# Nanobody design against a bacterial DinB-like protein

The target is a bacterial DinB-like domain-containing protein, and the sequence used may be just one domain of it.

Target sequence: MLSTELAALYSRDLARLVQELEAFPDSSTLWQIAPGVTNAAGTLALHVEGNLREYIGRQLGHVEYARDRPLEFSQRGVEKVDLIARIESVRVLIPRVIEGLPEEALAATYPEQVVGVPMSTRQFLIHLAGHLNYHLGQINYLRRMTTGNSV

Starting nanobody (VHH): QVQLVESGGGLVQAGGSLRLSCAASGRTRVLSVMGWFRQAPGKEREFVAAINLDDGSTYYADSVKGRFTISRDNAKNTVYLQMNSLKPEDTAVYYCAAAVVVTTGLPLEKPYYYWGQGTQVTVSS

A model of the two together, with the target as the first chain:
């Protein structure tokens, strides 16, 4: 089933995001700005949290959430342990919501035109999986570049 | 896929009782809440009762509180609605519904992705 396959994909990549955050040596390194880069790794993790909680958690899972997208990009200094706990909560919630979607919900038009065109929920979940993986890749390279740790 | 099948509806005199059953089949492990809604002719469908399948917490509409009891079997695949002291105003099609994630909004229809076909309850005066 597509819902199970998508849920497994999100579970895999969110587990990897947790692992990437754990690999930062301390909280301060999460907030370092690399040359030529606008956002620190911590900022990208907060953005991934807000993105998934809004578009999957609230919109599809009906879990209450008041997104503050500007705060995702302006907030600094969240402790490493607190950031990991927030991503762990997302890792539990988001795949569960996706796995529970019936085929007709996946085929239906997603309730909001986030990217300016109508998409099915299935198509938008593929889009968001790409978005998650994109930022995961940025966080991985920011960690390696700012900490010097190649693993 | 989850399927919900209601049973136990029928005709009963005011003051009487009925017990509705809803059997869930398929991927039931994804479900966290099961409940009942009802729709009388010419009215909007309204919440009746719900039970959290993990912790057993129950929730009732004010109009049925004290008269209706929702419960579940040990396997959490079947829920029951015991309806006592029935009134003509309880006449409706009763629908079983199920939700994947439990948060606020249990009386609202949006969280319930799975619905049965309904069973008619008719309470005569």
């Amino acid at each position: 089933m597509l819902s199970t396959e998508l849920a497994a994909l999100y579970s895999r990549d969110l587990a990897r995001l947790v692992q990437e955050l754990e690999a930062f040596p301390d909280s301060s390194t999460l907030w370092q700005i690399a040359p030529g880069v606008t956002n620190a790794a911590g900022t990208l993790a907060l953005h991934v949290e807000g993105n998934l909680r809004e578009y999957i958690g609230r919109q599809l899972g009906h879990v209450e959430y008041a997104r503050d997208r500007p705060l995702e990009f302006s907030q600094r200094g969240v402790e490493k342990v607190d950031l990991i706990a927030r991503i762990e909560s997302v890792r539990v919630l988001i795949p569960r919501v996706i796995e529970g979607l019936p085929e007709e919900a996946l085929a239906a038009t997603y309730p909001e035109q986030v990217v300016g065109v109508p998409m099915s929920t299935r198509q938008f979940l593929i889009h968001l999986a790409g978005h998650l993986n994109y930022h995961l890749g940025q966080i991985n390279y920011l960690r390696r570049m700012t900490t010097g740790n190649s693993v | 896929q989850v399927q919900l099948v209601e049973s136990g509806g029928g005709l009963v005199q005011a003051g009487g009782s009925l017990r509705l059953s809803c059997a869930a089949s398929g991927r039931t492990r994804v479900l966290s809440v099961m409940g009942w809604f009802r729709q009388a002719p010419g009215k909007e469908r309204e919440f009746v009762a719900a039970i959290n399948l993990d912790d057993g917490s129950t929730y009732y509409a004010d109009s049925v509180k004290g008269r209706f009891t929702i419960s579940r079997d040990n396997a959490k695949n079947t829920v029951y609605l015991q309806m006592n002291s029935l009134k003509p105003e309880d006449t409706a099609v009763y629908y079983c519904a199920a939700a994947v994630v439990v948060t606020t909004g249990l009386p609202l229809e949006k969280p319930y992705y799975y619905w049965g076909q309904g069973t008619q309850v008719t309470v005569s005066s």

The site spans the target's Leu60 to Glu64, a helix running into a loop, and the largely helical stretch from Arg96 to Ala105. Numbering is sequential along each chain and follows no antibody scheme. All structures and outcomes here were computed by a prediction model, and real binding may differ. Each round edited the current lead, the best design so far, and was compared with it.

## Around target Gly100 and Pro102

In round 1, the CDR3 edit Y114A gave a far poorer predicted binder. Tyr114 had hydrogen-bonded to the backbone of target Gly100 and rested against Pro102. Alanine has neither a hydroxyl nor a ring, which probably explains why the variant could not be placed reliably on the target.

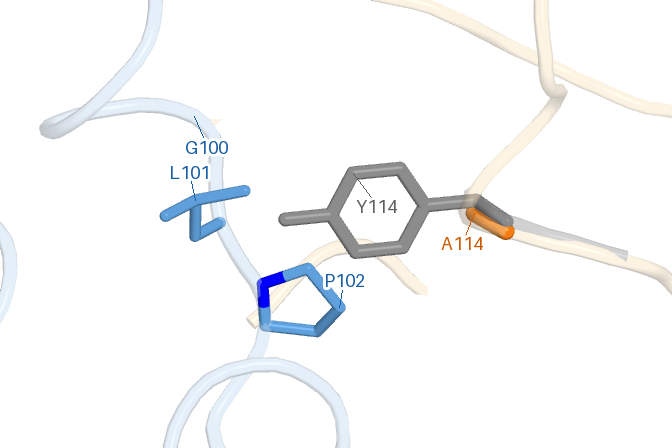
Y114A laid onto the earlier pose near target Gly100 and Pro102, with the old side chain gray, the new one orange and target residues blue. These views use one predicted model apiece and draw its polar contacts as dashes; a bond that most other predictions lack is treated as absent in the text.

Round 2 combined V30P in CDR1 with Y113W in CDR3 and was far inferior by the score. Val30 had lain against target Gly100, while Tyr113 hydrogen-bonded to the target's Leu60 backbone and nestled against Leu101, Pro102 and Ala105. No dependable pose emerged. Proline's rigidity, tryptophan's bulk or both could have been responsible.

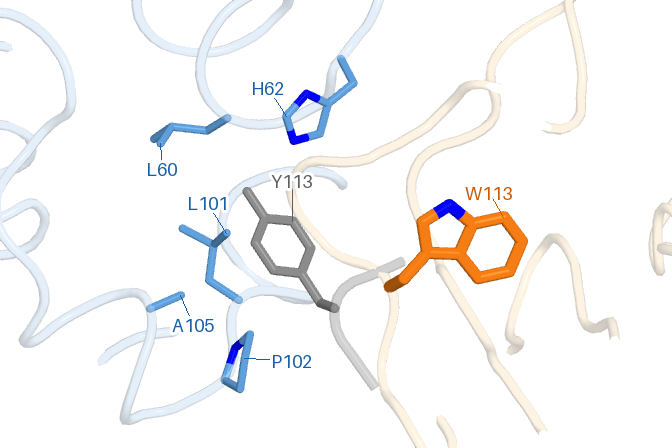
Y113W laid onto the earlier pose, with target Leu60, Leu101, Pro102 and Ala105.

S32T in CDR1 and Y114F, tested together in round 3, were predicted to be very harmful. Ser32 had only grazed target Arg96. Phenylalanine kept the ring at 114 but lacked the hydroxyl, a plausible reason for the uncertain pose, although the paired edit prevented a firm assignment.

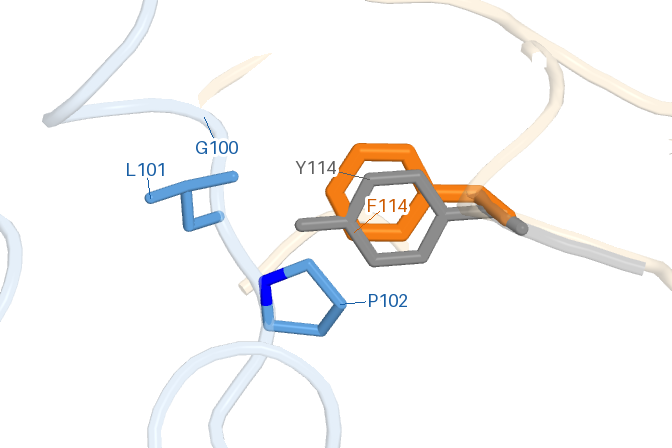
Y114F beside target Gly100, Leu101 and Pro102.

## The polar flanks and the CDR3 loop

Round 4 paired D54E in CDR2 with T104R in CDR3 and produced a better predicted binder. Glu54 preserved the salt bridge that Asp54 had made with target Arg96. Thr104 had only skimmed target His62 and Glu64, whereas the longer Arg104 lay against Glu64, where a positive charge should be welcome. Binder Thr103 also gained contact with target His62. Neither edit was tested alone, and both were carried forward in the new lead.

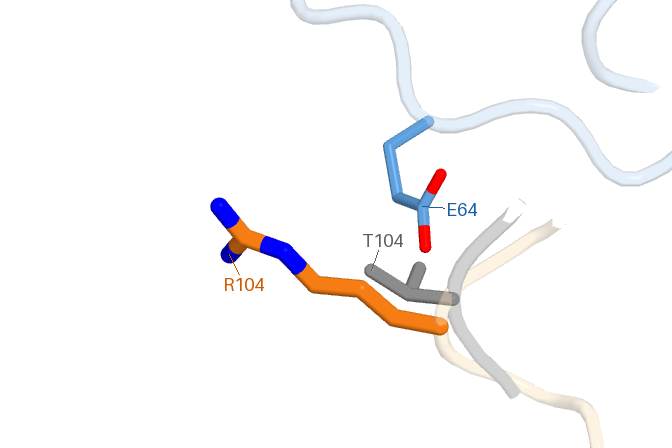
T104R beside target Glu64.

The CDR3 edit L108S, in round 5, was predicted to be harmless but no help, and was not kept. Neither leucine nor serine touched the target consistently. Elsewhere, binder Arg29 gained a salt bridge with target Glu99, and binder Gln1 and Tyr113 met target Pro102 and Leu60 respectively, while Arg104 lost contact with target Glu64.

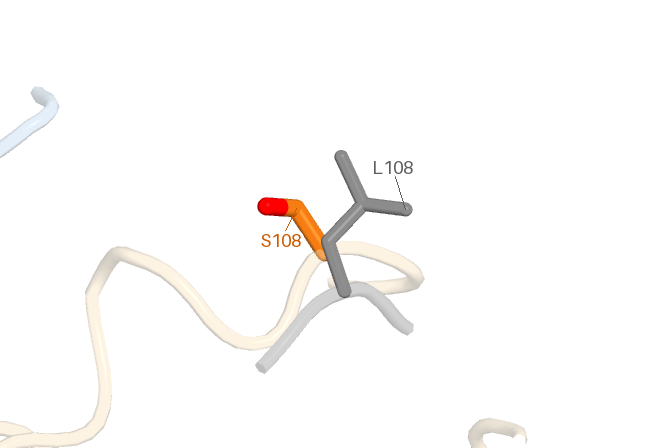
L108S, with no target residue close enough to be drawn.

Round 6 tested Y113F, which proved far inferior by the score. The edit removed only the hydroxyl, yet the binder no longer had a well-defined placement. This suggested that the hydrogen bond to the target's Leu60 backbone was important, and that a ring against Leu101, Pro102 and Ala105 was not enough.

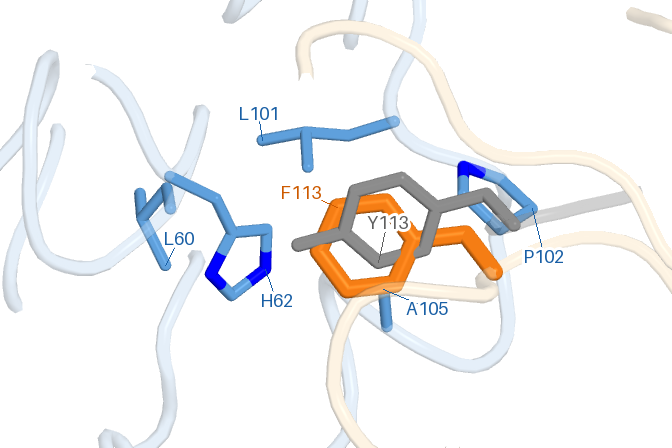
Y113F among target Leu60, Leu101, Pro102 and Ala105.

V30T with R104A made a much poorer predicted binder in round 7. Thr30 touched target Glu99 as well as Gly100, and Ala104 still met target Glu64, though without a charge to complement it. The Arg29 salt bridge appeared, as did a hydrogen bond from Thr103 to the target's Glu64 backbone. However, Thr103 stopped leaning on target His62, and binder Lys110 lost its backbone hydrogen bond to that residue. A looser hold on His62 may have outweighed the gains.

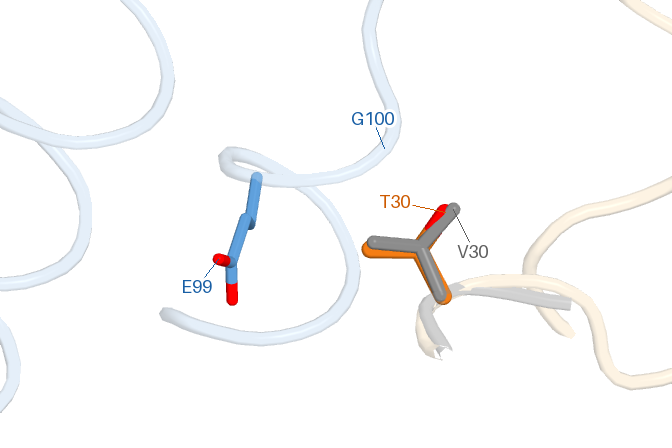
V30T beside target Glu99 and Gly100.

## CDR3 across both target segments

In round 8, Y113W and Y114W together were predicted to be severely harmful. The tyrosines had bonded to the target backbone at Leu60 and Gly100 and shared Pro102 between them. With larger rings and no hydroxyls, the variant found no convincing pose, perhaps because it no longer fitted around that proline.

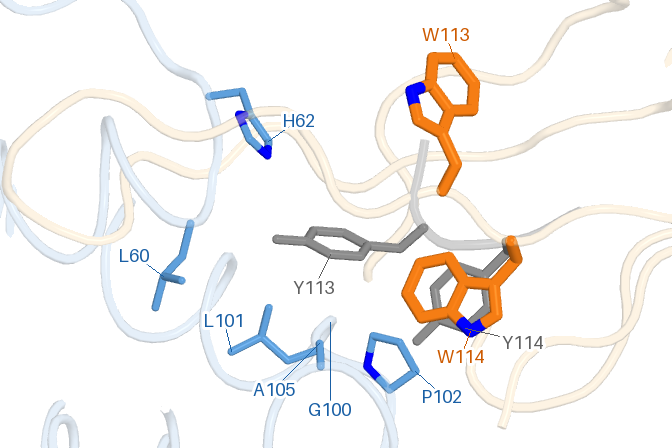
Y113W and Y114W laid onto the earlier pose, with target Leu60, Gly100 and Pro102.

Round 9 introduced T103M in CDR3, and the result was far inferior by the score. Thr103 had both hydrogen-bonded to the backbone of target His62 and pressed against that residue. Methionine is longer and has no hydroxyl, so it probably could not sit as close to the loop. Its pose was left in doubt.

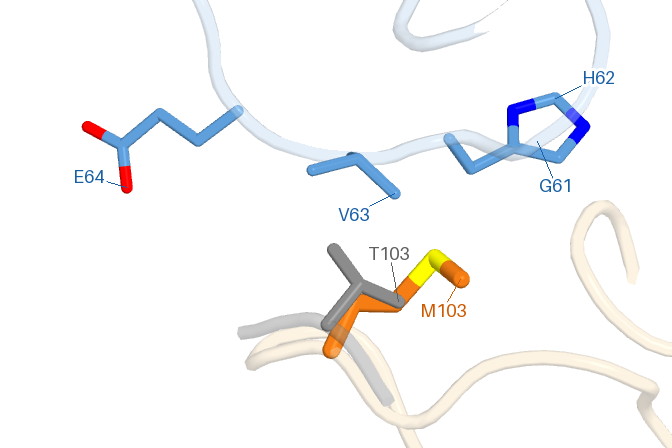
T103M beside the target loop at His62, Val63 and Glu64.

Y113W on its own, in round 10, yielded a far poorer predicted binder. Trp113 kept the hydrogen bond to the target's Leu60 backbone and the contacts with Leu101, Pro102 and Ala105. It also leaned on Leu60, and the Arg29 salt bridge appeared. These contacts did not explain the drop, but this edit alone could have accounted for rounds 2 and 8.

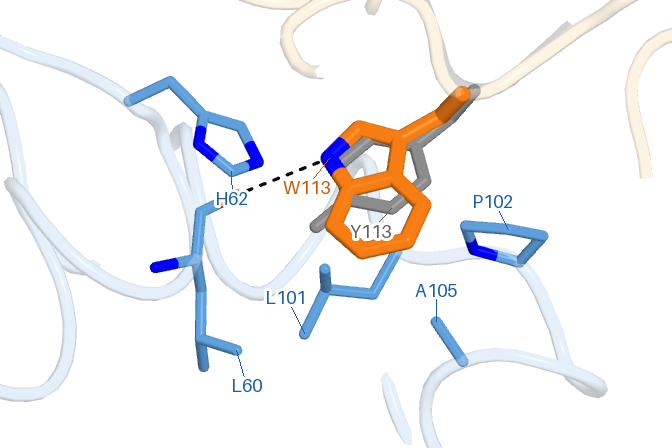
Y113W among target Leu60, Leu101, Pro102 and Ala105.

Round 11 joined two CDR3 edits, V100Y and K110N, and was predicted to be very harmful. Binder Val100 had sat against target Gly100, while Lys110 lay along target His62 and bonded to it through its own backbone. The complex could not be modelled with confidence. Tyrosine may have crowded the helix, or asparagine may have been too short to cover the histidine.

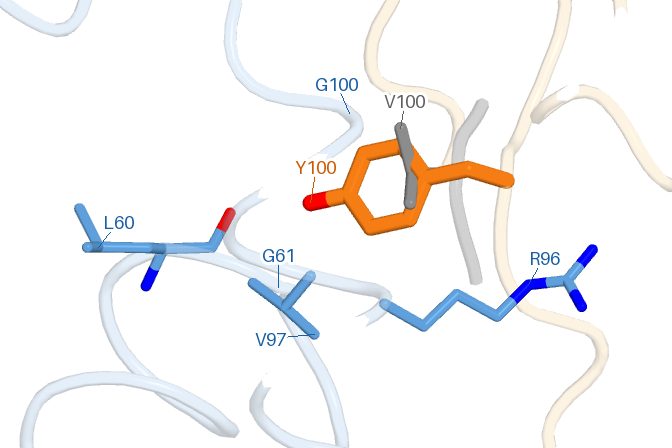
V100Y near target Arg96, Val97 and Gly100.

The single edit V100N was far inferior by the score in round 12, again without a trustworthy pose. Glycine leaves a shallow patch on a helix, and valine had covered the one at target Gly100. Since asparagine is similar in size but polar, the position seemed to need a compact hydrophobic group.

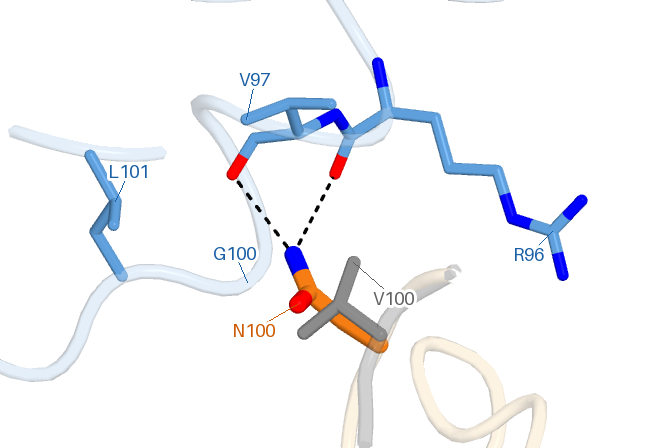
V100N near target Arg96, Val97, Gly100 and Leu101.

## The His62 loop and the Pro102 patch

For round 13, V30T was paired with T103S, giving a poorer predicted binder. Thr30 again touched target Glu99 and Gly100. Ser103 kept the hydrogen bond to the target's His62 backbone but, lacking threonine's methyl, no longer pressed against the residue. Lys110 lost its bond to target His62, as in round 7, so the shared V30T may have contributed.

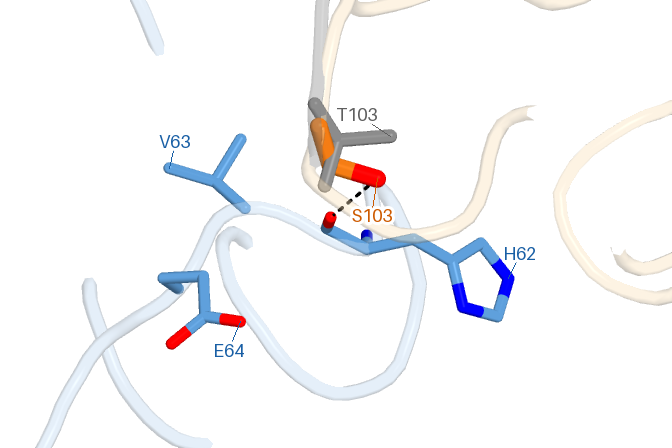
T103S beside target His62, Val63 and Glu64.

P111L in CDR3, the edit in round 14, was predicted to be harmful. Pro111 had rested against target His62, whereas leucine only brushed it, and Thr103 also stopped leaning on the histidine. Proline's rigid ring probably helped shape CDR3 around this residue.

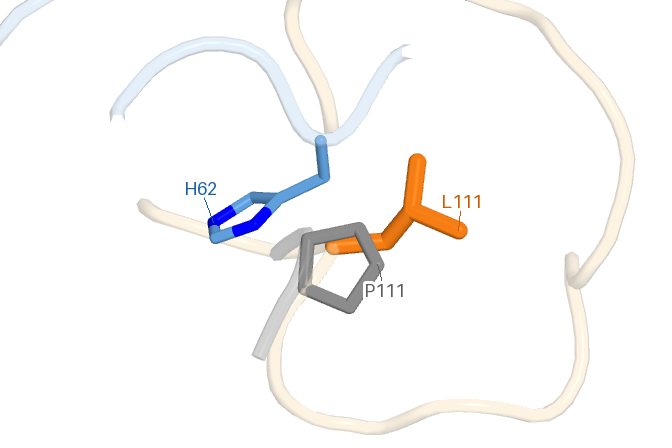
P111L beside target His62.

Round 15 tried Y114Q and came out far inferior by the score. Glutamine can donate a hydrogen bond, in principle to the backbone of target Gly100, but has no ring to lay against Pro102. The lack of a reliable pose suggested that polarity alone could not replace tyrosine.

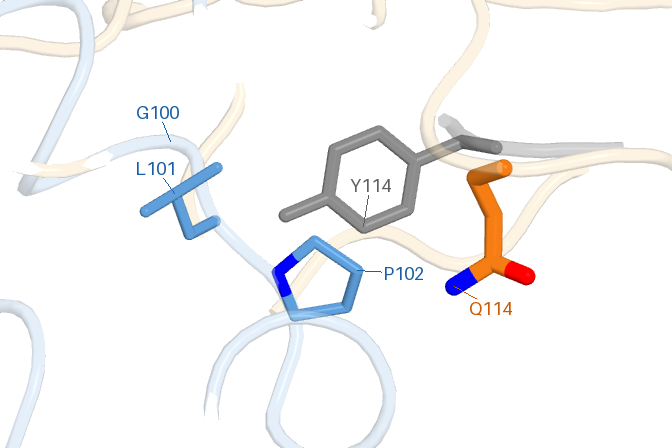
Y114Q laid onto the earlier pose, with target Gly100, Leu101 and Pro102.

In round 16, the CDR3 edit G105R gave a better predicted binder. Gly105 had made no lasting contact, but Arg105 lay against target His62 and formed a hydrogen bond from its own backbone to target Glu64. The long side chain probably helped by covering more of the histidine. Binder Val101 gained contact with target Val97, and the Arg29 salt bridge appeared, although earlier variants had formed it without improving. G105R joined D54E and T104R in the current lead.

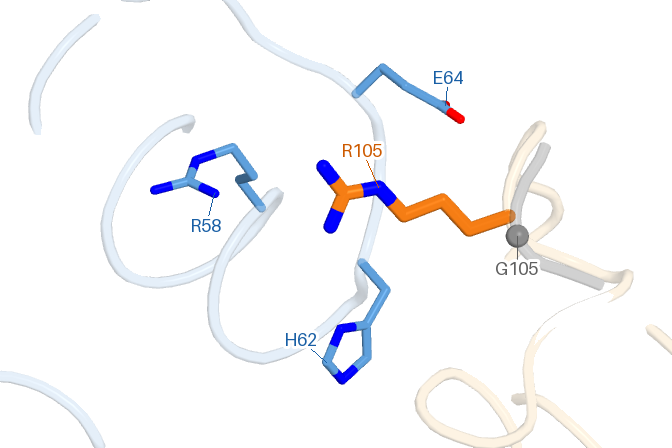
G105R near target Arg58, His62 and Glu64.

Round 17 combined S32T with Y114I and was predicted to be highly harmful. Ser32 had been marginal to the interface, at target Arg96. Isoleucine is hydrophobic but has no side-chain donor for the target's Gly100 backbone, and the pose was unresolved. This matched the other edits at 114, though S32T was never tested alone.

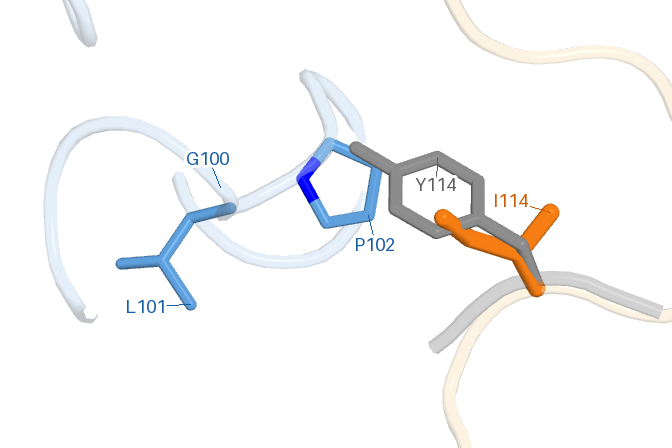
Y114I laid onto the earlier pose, with target Gly100, Leu101 and Pro102.

With R104Y, round 18 delivered a much poorer predicted binder. Tyr104 still touched target Glu64 but lacked the hydrogen bond that the backbone of Arg104 had by then made to it. Binder Val101, Thr103 and Arg105 lost contact with target Val97, Val63 and His62 respectively. A neutral, bulky ring may have suited the glutamate less well and shifted the loop.

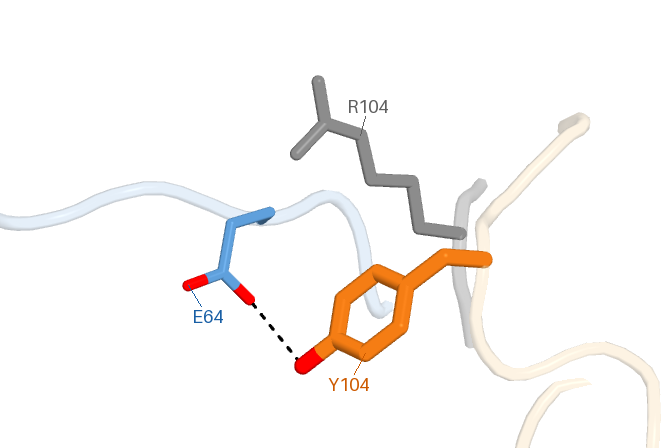
R104Y beside target Glu64.

## The overall interface

The best design was the round 16 lead, carrying D54E, T104R and G105R. It was far superior to the start by the score, with a confidently predicted interface.

Final sequence: QVQLVESGGGLVQAGGSLRLSCAASGRTRVLSVMGWFRQAPGKEREFVAAINLEDGSTYYADSVKGRFTISRDNAKNTVYLQMNSLKPEDTAVYYCAAAVVVTRRLPLEKPYYYWGQGTQVTVSS

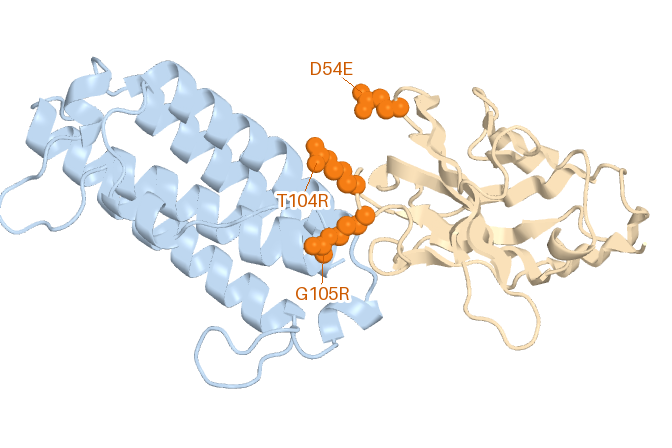
The whole final complex, with the target pale blue, the binder pale orange and the side chains that differ from the start as orange spheres.

The predictions favored tyrosine at binder positions 113 and 114, apparently because it offers both a ring for target Pro102 and a hydroxyl for the backbone at Leu60 or Gly100. Every variant that replaced either one, even with another aromatic, was a far poorer predicted binder. Compact hydrophobic side chains suited the middle of the site, with binder Val100 on target Gly100 and binder Val101 against target Gly61, Val63, Arg96 and Val97.

At the target's His62 to Glu64 loop, the model preferred a small hydroxyl-bearing threonine at 103, proline at 111 and long, basic arginines at 104 and 105, with Lys110 alongside. In CDR1, Arg27, Arg29 and Val30 gathered around target Glu99. Glu54 was not among the final contacts, so its contribution remained unclear.

The predictions argued against a polar side chain at binder position 100, methionine at 103, tyrosine at 104 and edits that loosened the hold on target His62. Extra contacts elsewhere did not make up for those losses.